# Design review: an antibody Fv against a viral tail protein

Target, a tail protein from a viral metagenome (possibly a single domain): MPIYASPLRSDVAYMIDDQPIVFHRYILITGDGVDTGNSWQWNASYKGRIDPLGQNVWFSQKNVLGETAKRVYTVLLPYTAVGLDTGDKMELYTIGGVSRGTFTVLYVDEYYDSSGSAWKVEANVERWQG

Starting design: VH: QVQLVQSGAEVKKPGSSVKVSCKASGGSFNNYQIIWVRQAPGQGLEWMGRIIPLLNIVNYAQKFQGRVTITADKSTTTAYMELSSLRSEDTAVYYCARSTLSRRRPGYADWGQGTLVTVSS VL: DIQMTQSPSTLSASVGDRVTITCRASQSISNYLAWYQQKPGKAPKLLIYKASNLQSGVPSRFSGSGSGTEFTLTISSLQPDDFATYYCQQTLRRLSTFGQGTKLEIK

In silico complex, binder last:
Amino acid sequence: MPIYASPLRSDVAYMIDDQPIVFHRYILITGDGVDTGNSWQWNASYKGRIDPLGQNVWFSQKNVLGETAKRVYTVLLPYTAVGLDTGDKMELYTIGGVSRGTFTVLYVDEYYDSSGSAWKVEANVERWQG
Amino acid sequence: QVQLVQSGAEVKKPGSSVKVSCKASGGSFNNYQIIWVRQAPGQGLEWMGRIIPLLNIVNYAQKFQGRVTITADKSTTTAYMELSSLRSEDTAVYYCARSTLSRRRPGYADWGQGTLVTVSS
Amino acid sequence: DIQMTQSPSTLSASVGDRVTITCRASQSISNYLAWYQQKPGKAPKLLIYKASNLQSGVPSRFSGSGSGTEFTLTISSLQPDDFATYYCQQTLRRLSTFGQGTKLEIK
């Protein structure tokens, strides 16, 4: 008796498959003080979608030479991306393996249904310049 | 290290509006969320809404949708909460709070001193 | 909306007692629960985040536990300074909610 098919999760998968991108998530691992550099460790990969916001969302970041404007992108990910967090890095590729660049996660919003099950993850990201 | 300093107490008539300010000093503003919480006399804490100034993302509790407007001015590091169509039951202390955007540390560690808004005829 | 229900509403205890306050969520919030202390005329103070993590500067007699829908705040040896009202908060959703509060009275 298939009562619990998740139409919300299916809707997200359908939207992703319209313009799919492969996301490789990396988490910063800080050194332990012996011979320490920080390193980025792969954590998970997702099929998702990336679009500019419906209106261009820009923010400034001051530096020694003045403000710079940066474009913010909206990312749509499946519910399996729960755990993605501010500060994570993501490497993006087309399905055919063409790089779309590396991005830093600025904000993550997790969506839950009335039963408490996650069905979508949205994130705001900016290009990583590192 | 951040201080959140709110505007002073206000007395308002029913049907009017109030706008409370929350200035962040001594710390970052744009990359945080600013939250508004109120507390009626002798009552508990009531979550009203939040803004993420970096992204201009705003969300309101359903109870306040349509009456509350939350904004921020990044150049002055100040958030604002405006509540319209005031009623006597809106008499409360209004707090602003700050939280990181990271889900690793989600609690509200920084709070303003509170602003008493009294609604009376 | 996720409803947060605290018990008891009021608790009387003596200095030195072990005190436990509970908080129940109407649906699972994993470990995304915070505890606050509020004294009369003051803003709330964060005690615990993510159910069990002690906020910096908070005395170690405070501890939190639980996950899913049931959570507890424990004060291992009550001090006079602990007279206050305590609130839980779900921090899972972008639209957060507080419990109704527990007033701790010290005899």

In the starting design, heavy CDR-H2 lay against V72, Y107 and N124. Heavy CDR-H3 reached the D85–T86 loop and E110, while light CDR-L3 met D109, Y111 and Y112. The site thus mixed hydrophobic and acidic side chains.

Binder residues are marked heavy or light, and unmarked residues belong to the target. Numbering runs sequentially along each chain rather than following an antibody scheme. All structures and outcomes here were predicted by a model, not measured. Each mutant was made from, and compared with, the working design, meaning the best one so far.

## 1. Heavy T100P, light L92H and light R93G

This mutant was about as likely to bind as the start, by the model, and was not kept. Light H92 rested on Y112 as the leucine had, while light G93 gave up the arginine's contact there. Heavy position 100 had no stable contact either way, though neighbouring heavy L101 lost its backbone hydrogen bond to T86.

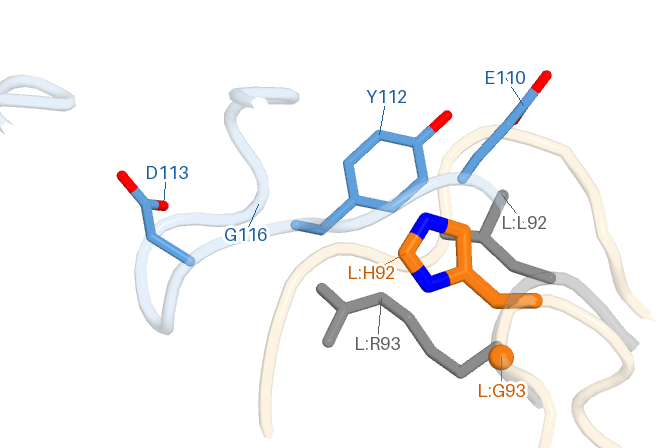
Light L92H and R93G near E110, Y112 and G116, with old side chains gray, new ones orange and target residues blue. The close-ups each come from a single predicted structure, whose polar contacts are dashed; the text goes by what most predictions agree on, which may be fewer bonds.

## 2. Light S30V

The model rated light S30V more likely to bind, and it became the working design. The serine in CDR-L1 had made no lasting contact, whereas valine settled against Y112 and G116, probably because a compact nonpolar group suits the ring and the adjacent loop. Light Q27 also reached S114, heavy L55 reached L106 and heavy R103 reached V108. These gains came with the loss of heavy R104's salt bridge to D88 and backbone bond to D85, and of light R93's packing on Y112.

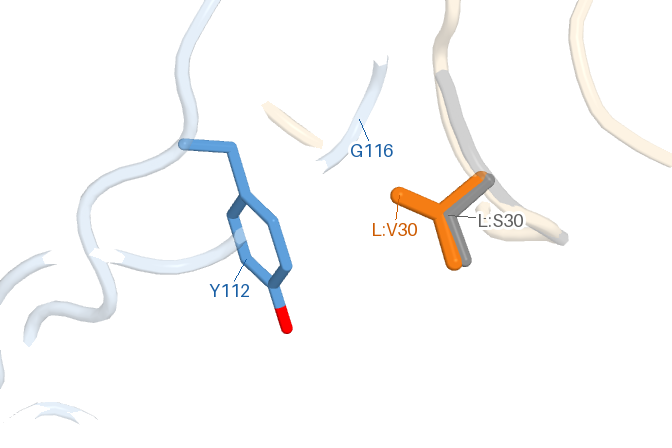
Light S30V beside Y112 and G116, with the old binder laid onto the new pose.

## 3. Heavy S102T, light V30S and light Y32A

Predicted binding became far less likely, and the mutant was dropped. Heavy T102 kept the hydrogen bond to D85, but light S30 left Y112 and G116, and light A32 could not replace the tyrosine's hydrogen bond to E110. The pose shifted. The light-chain losses were the likelier cause, although the mutations were not separated.

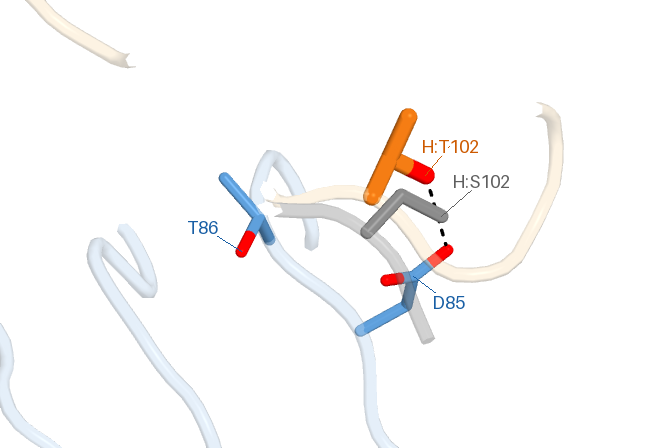
Heavy S102T beside D85 and T86.

## 4. Heavy N56Y

Heavy N56Y left the modelled chance of binding about the same and was not adopted. The asparagine in CDR-H2 had only grazed S60, and the larger tyrosine found no regular partner.

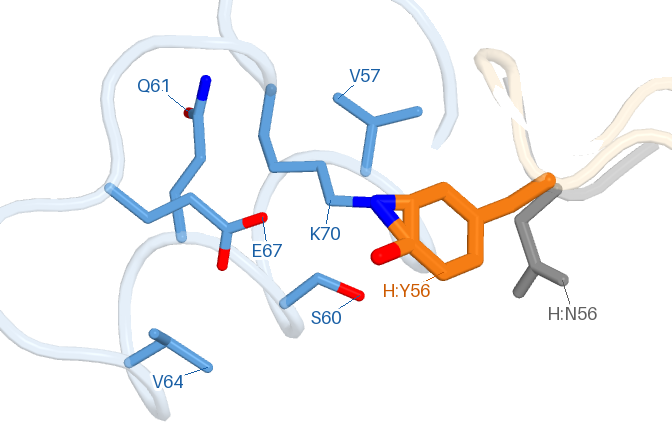
Heavy N56Y near V57, S60 and Q61.

## 5. Heavy N56G

Glycine at the same position also made little difference in the model, so the working design stood. The faint contact with S60 disappeared, as did heavy L55's packing on L106, suggesting that neither mattered much.

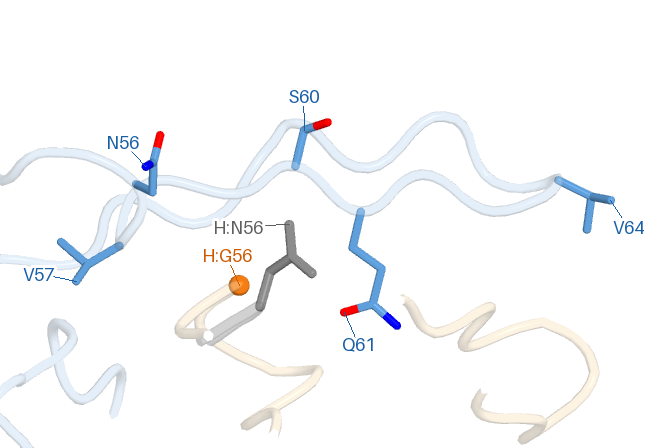
Heavy N56G near V57, S60 and Q61.

## 6. Heavy N31S, heavy S102T and light V30L

The model judged this combination less likely to bind, and it was set aside. Heavy S31 lost only a marginal contact with T86, and heavy T102 still bonded to D85. Light L30, however, did not hold valine's place on Y112 and G116, and light S28 lost its backbone hydrogen bond to S114 and its packing on S115. Leucine may have been too long for this spot, though it was not tested alone.

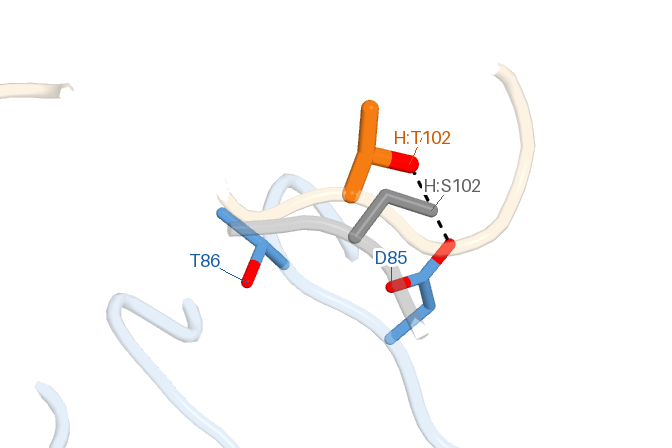
Heavy S102T next to D85 and T86.

## 7. Heavy L55F

With heavy L55F, binding was much less likely by the model, and leucine stayed. It had nestled among V72, L106, Y107 and N124, whereas phenylalanine retained only L106. Light Q27 and light S28 also came away from the S114–S115 loop. Hydrophobicity alone was apparently insufficient, and the rigid ring probably fitted poorly where the branched chain had sat.

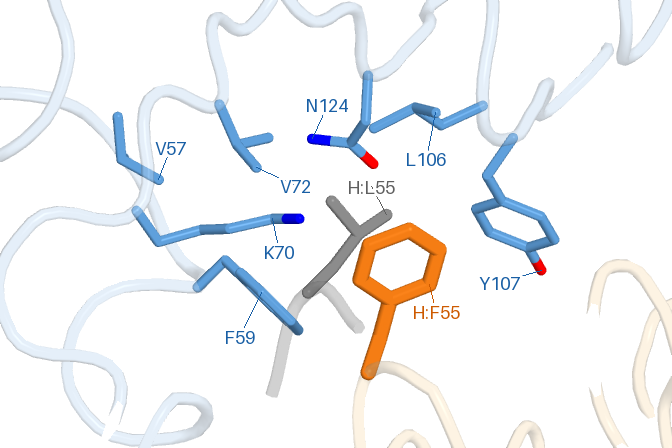
Heavy L55F among V72, L106, Y107 and N124.

## 8. Heavy N56D

The predicted likelihood of binding was essentially unchanged, and the mutation was not carried forward. Aspartate brushed F59 instead of S60. Having tolerated a ring, no side chain and a negative charge, this position looked peripheral.

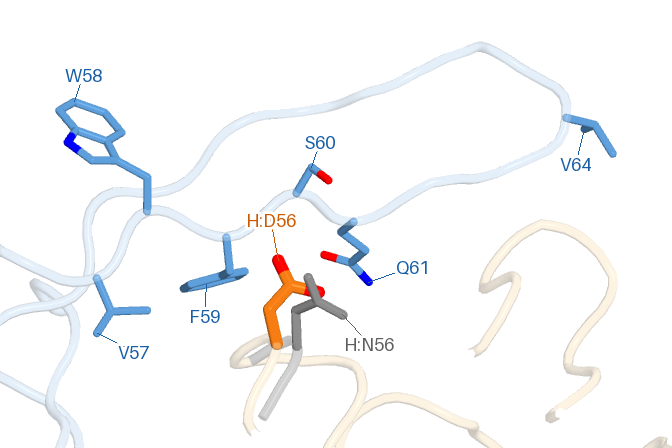
Heavy N56D near F59 and S60.

## 9. Heavy L55E

This mutant was far less likely to bind in the model and was discarded. Of leucine's partners, glutamate kept only L106, and its charge lay near the like charge of E126. The pose moved, breaking heavy R50's hydrogen bond to Y107 and light S28's to S114. New contacts, including heavy I57 on V72, did not compensate. Repulsion may have contributed, but the similar result with phenylalanine pointed to lost packing as the shared problem.

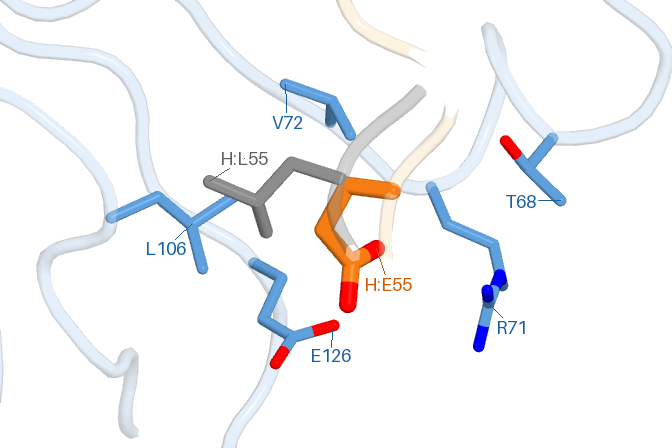
Heavy L55E near V72, L106 and E126, with the old binder laid onto the new pose.

## 10. Heavy L55R, heavy S102Q and light Y32F

The modelled prospect of binding fell sharply, and the working design was retained. The mutant could not be placed reliably, so its contacts were unknown. The mutations replaced the leucine beside V72 and Y107, the serine bonded to D85 and the hydroxyl-bearing tyrosine bonded to E110. Earlier results made heavy L55R a plausible culprit without isolating it.

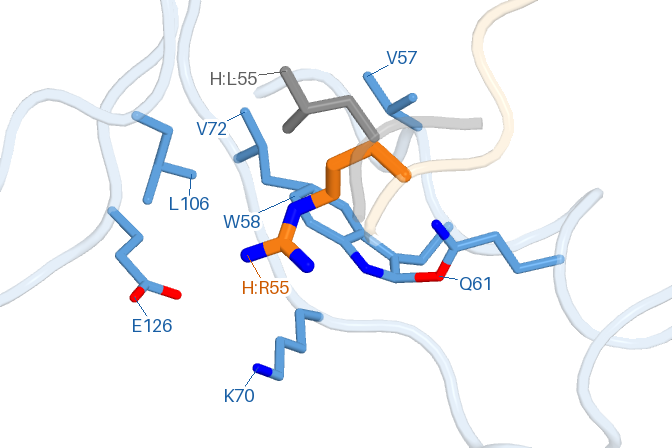
Heavy L55R near V72, L106 and E126, with the mutant laid onto the earlier design's pose.

## 11. Heavy N31S, L54V, L101T and S102L

These heavy-chain mutations made binding far less likely, according to the model, and none was kept. Again there was no dependable pose. In the working design, heavy L54 had packed against W58 and formed a backbone hydrogen bond with it, heavy L101 had lain on T86 and Y107, and heavy S102 had bonded to D85. Heavy N31 had scarcely reached T86. The loss could not be assigned to any one mutation.

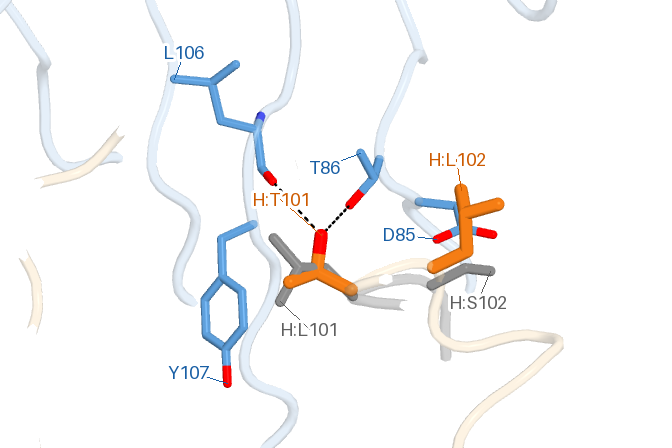
Heavy L101T and S102L near D85, T86, L106 and Y107.

## 12. Heavy L54I, heavy S102M and light L92I

This mutant was more likely to bind, by the model, and became the working design. Heavy I54 traded the W58 contacts for glancing ones with V57, F59 and L106. Heavy M102 gave up the hydrogen bond to D85 and only skimmed L28, D32, D85 and T86, while light I92 stayed on Y112. The mutated residues' own contacts did not explain the gain. It may have been indirect, since heavy R104 regained its backbone bond to D85 and light Y32 now packed against Y112.

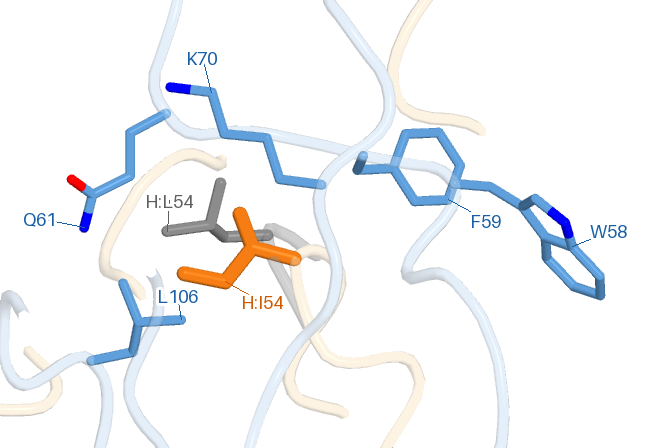
Heavy L54I near W58, F59 and L106.

## 13. Heavy N31D, heavy I54V, heavy R103S and light Y32K

The model found this set much less likely to bind, and it went no further. Heavy R103 had formed a salt bridge with E110, packed against V108 and E110, and bonded to D85 through its backbone. Serine merely grazed T86. Light K32, despite its positive charge, hardly reached D85 or E110 and lost the tyrosine's hold on E110 and Y112. Heavy D31 left V34, heavy V54 only brushed V57, and the pose shifted. Removing both partners of E110 probably hurt, though the other mutations may have contributed.

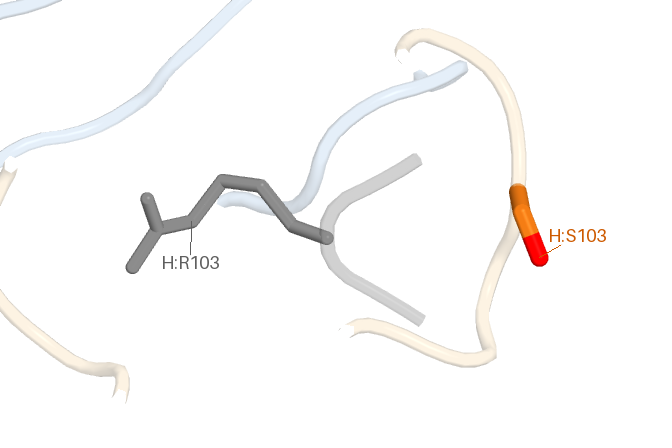
Heavy R103S, with the old binder laid onto the new pose and no target residue close enough to draw.

## 14. Heavy P53D, heavy I57E, light Q27T and light R94H

Binding was predicted to be far less likely, so these were not retained. Light R94 had made a salt bridge to D109 and a hydrogen bond to Y111; the shorter, mostly neutral histidine only approached Y107 and D109. The new heavy-chain acids found no partners where their predecessors had lightly touched F59 and N124. The pose changed, with light T27 loosening from S114 and light S28 leaving that loop. The lost salt bridge was one of several possible causes.

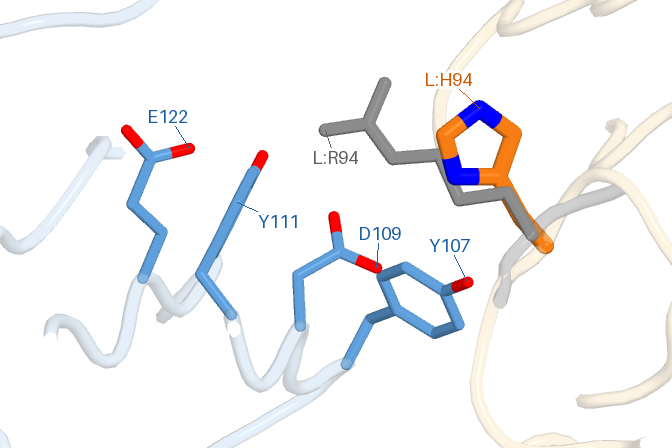
Light R94H near Y107, D109 and Y111.

## 15. Heavy L101A

This single mutation greatly lowered the modelled likelihood of binding, and leucine was kept. Heavy L101 had packed against T86 and Y107, with a backbone hydrogen bond to T86, but the alanine mutant had no reliable pose. Because alanine preserves the backbone groups, the result suggested that the side chain's bulk was needed to bridge loop and strand.

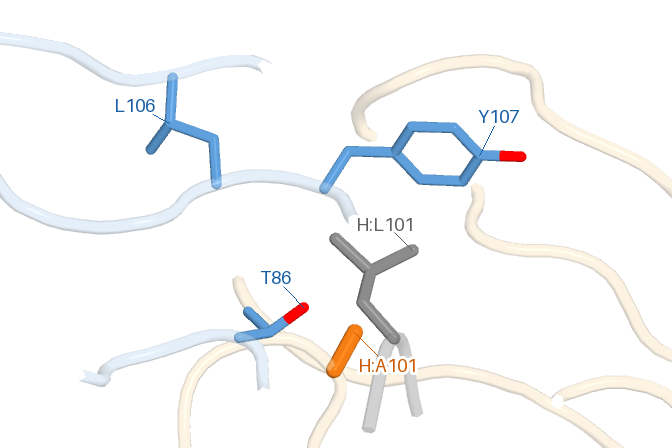
Heavy L101A near T86, L106 and Y107.

## 16. Heavy R104K, light V30R and light I92T

By the model, this mutant was far less likely to bind, and the working design stood. Heavy K104 kept the backbone bond to D85 but lost the salt bridge and packing. Light R30 gained a salt bridge to E110 and both packed and bonded with Y112, yet left G116. Light T92 lost Y112, and light Q27 and light S28 lost their contacts with S114. The new polar contacts were evidently not enough to offset the combined losses.

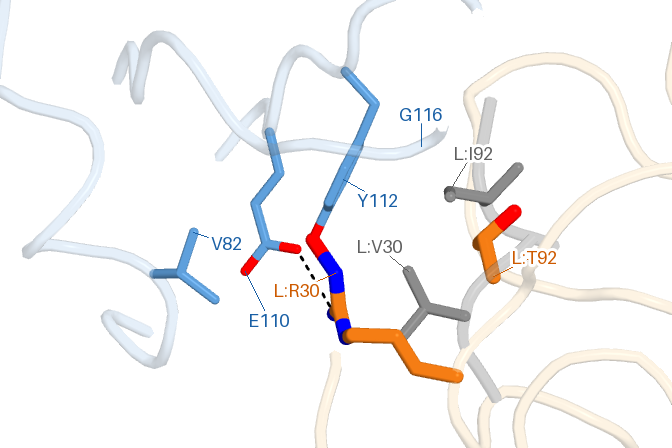
Light V30R and I92T near E110, Y112 and G116.

## 17. Heavy N30V, heavy R104S, light T91S and light R93A

Together these made binding more likely in the model, and all were carried forward. Heavy V30 packed against F59, a natural partner for valine, where asparagine had only grazed S60. Heavy S104 kept the backbone bond to D85 and replaced the salt bridge with a hydrogen bond, so a positive charge appeared unnecessary there. Light position 91 stayed out of contact, and light A93 shed only a faint contact with Y112. Heavy I57 also settled on Y107 and heavy M102 on D85, while heavy L55 left L106. No single mutation could be credited.

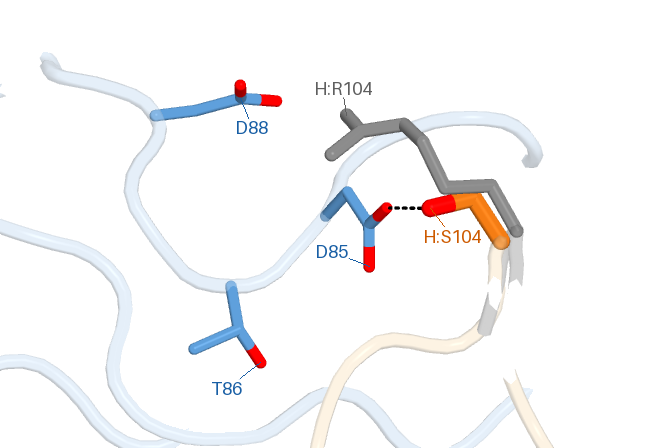
Heavy R104S beside D85, T86 and D88.

## The resulting design and what the target wants

Mutant 17 was the best design overall: VH: QVQLVQSGAEVKKPGSSVKVSCKASGGSFVNYQIIWVRQAPGQGLEWMGRIIPILNIVNYAQKFQGRVTITADKSTTTAYMELSSLRSEDTAVYYCARSTLMRSRPGYADWGQGTLVTVSS VL: DIQMTQSPSTLSASVGDRVTITCRASQSIVNYLAWYQQKPGKAPKLLIYKASNLQSGVPSRFSGSGSGTEFTLTISSLQPDDFATYYCQQSIARLSTFGQGTKLEIK

It carried heavy N30V, L54I, S102M and R104S, with light S30V, T91S, L92I and R93A. The model placed it confidently and rated it far more likely to bind than the start.

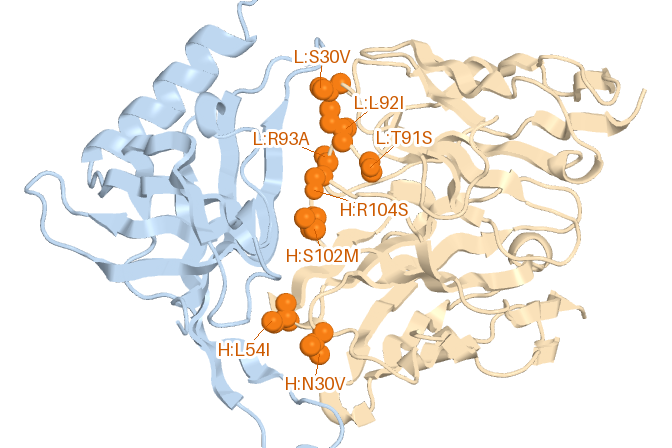
The final complex, with the target pale blue, the binder pale orange and side chains that differ from the start as orange spheres.

The predictions favored well-fitted aliphatic side chains around the target's tyrosines. Single mutations gave the clearest evidence, supporting leucine at heavy 55 against V72, Y107 and N124, leucine at heavy 101 across T86 and Y107, and valine at light 30 against Y112 and G116. Heavy I52, heavy I57 and light I92 added to this packing, while heavy V30 and framework heavy K74 reached F59.

For the polar contacts, the evidence came from combined mutations and the modelled poses. It favored keeping heavy R103 and light Y32 on E110, light R94 on D109, heavy R50 on Y107 and light S28's backbone on S114. D85 was accommodated by backbone hydrogen bonds, a serine at heavy 104 and a methionine at heavy 102.

Heavy 56 offered little to gain, and light 93 did not appear to need arginine. The predictions argued against an aromatic or acidic residue at heavy 55, against shrinking heavy 101 and, less firmly, against longer side chains at light 30 or new charges that displace close packing.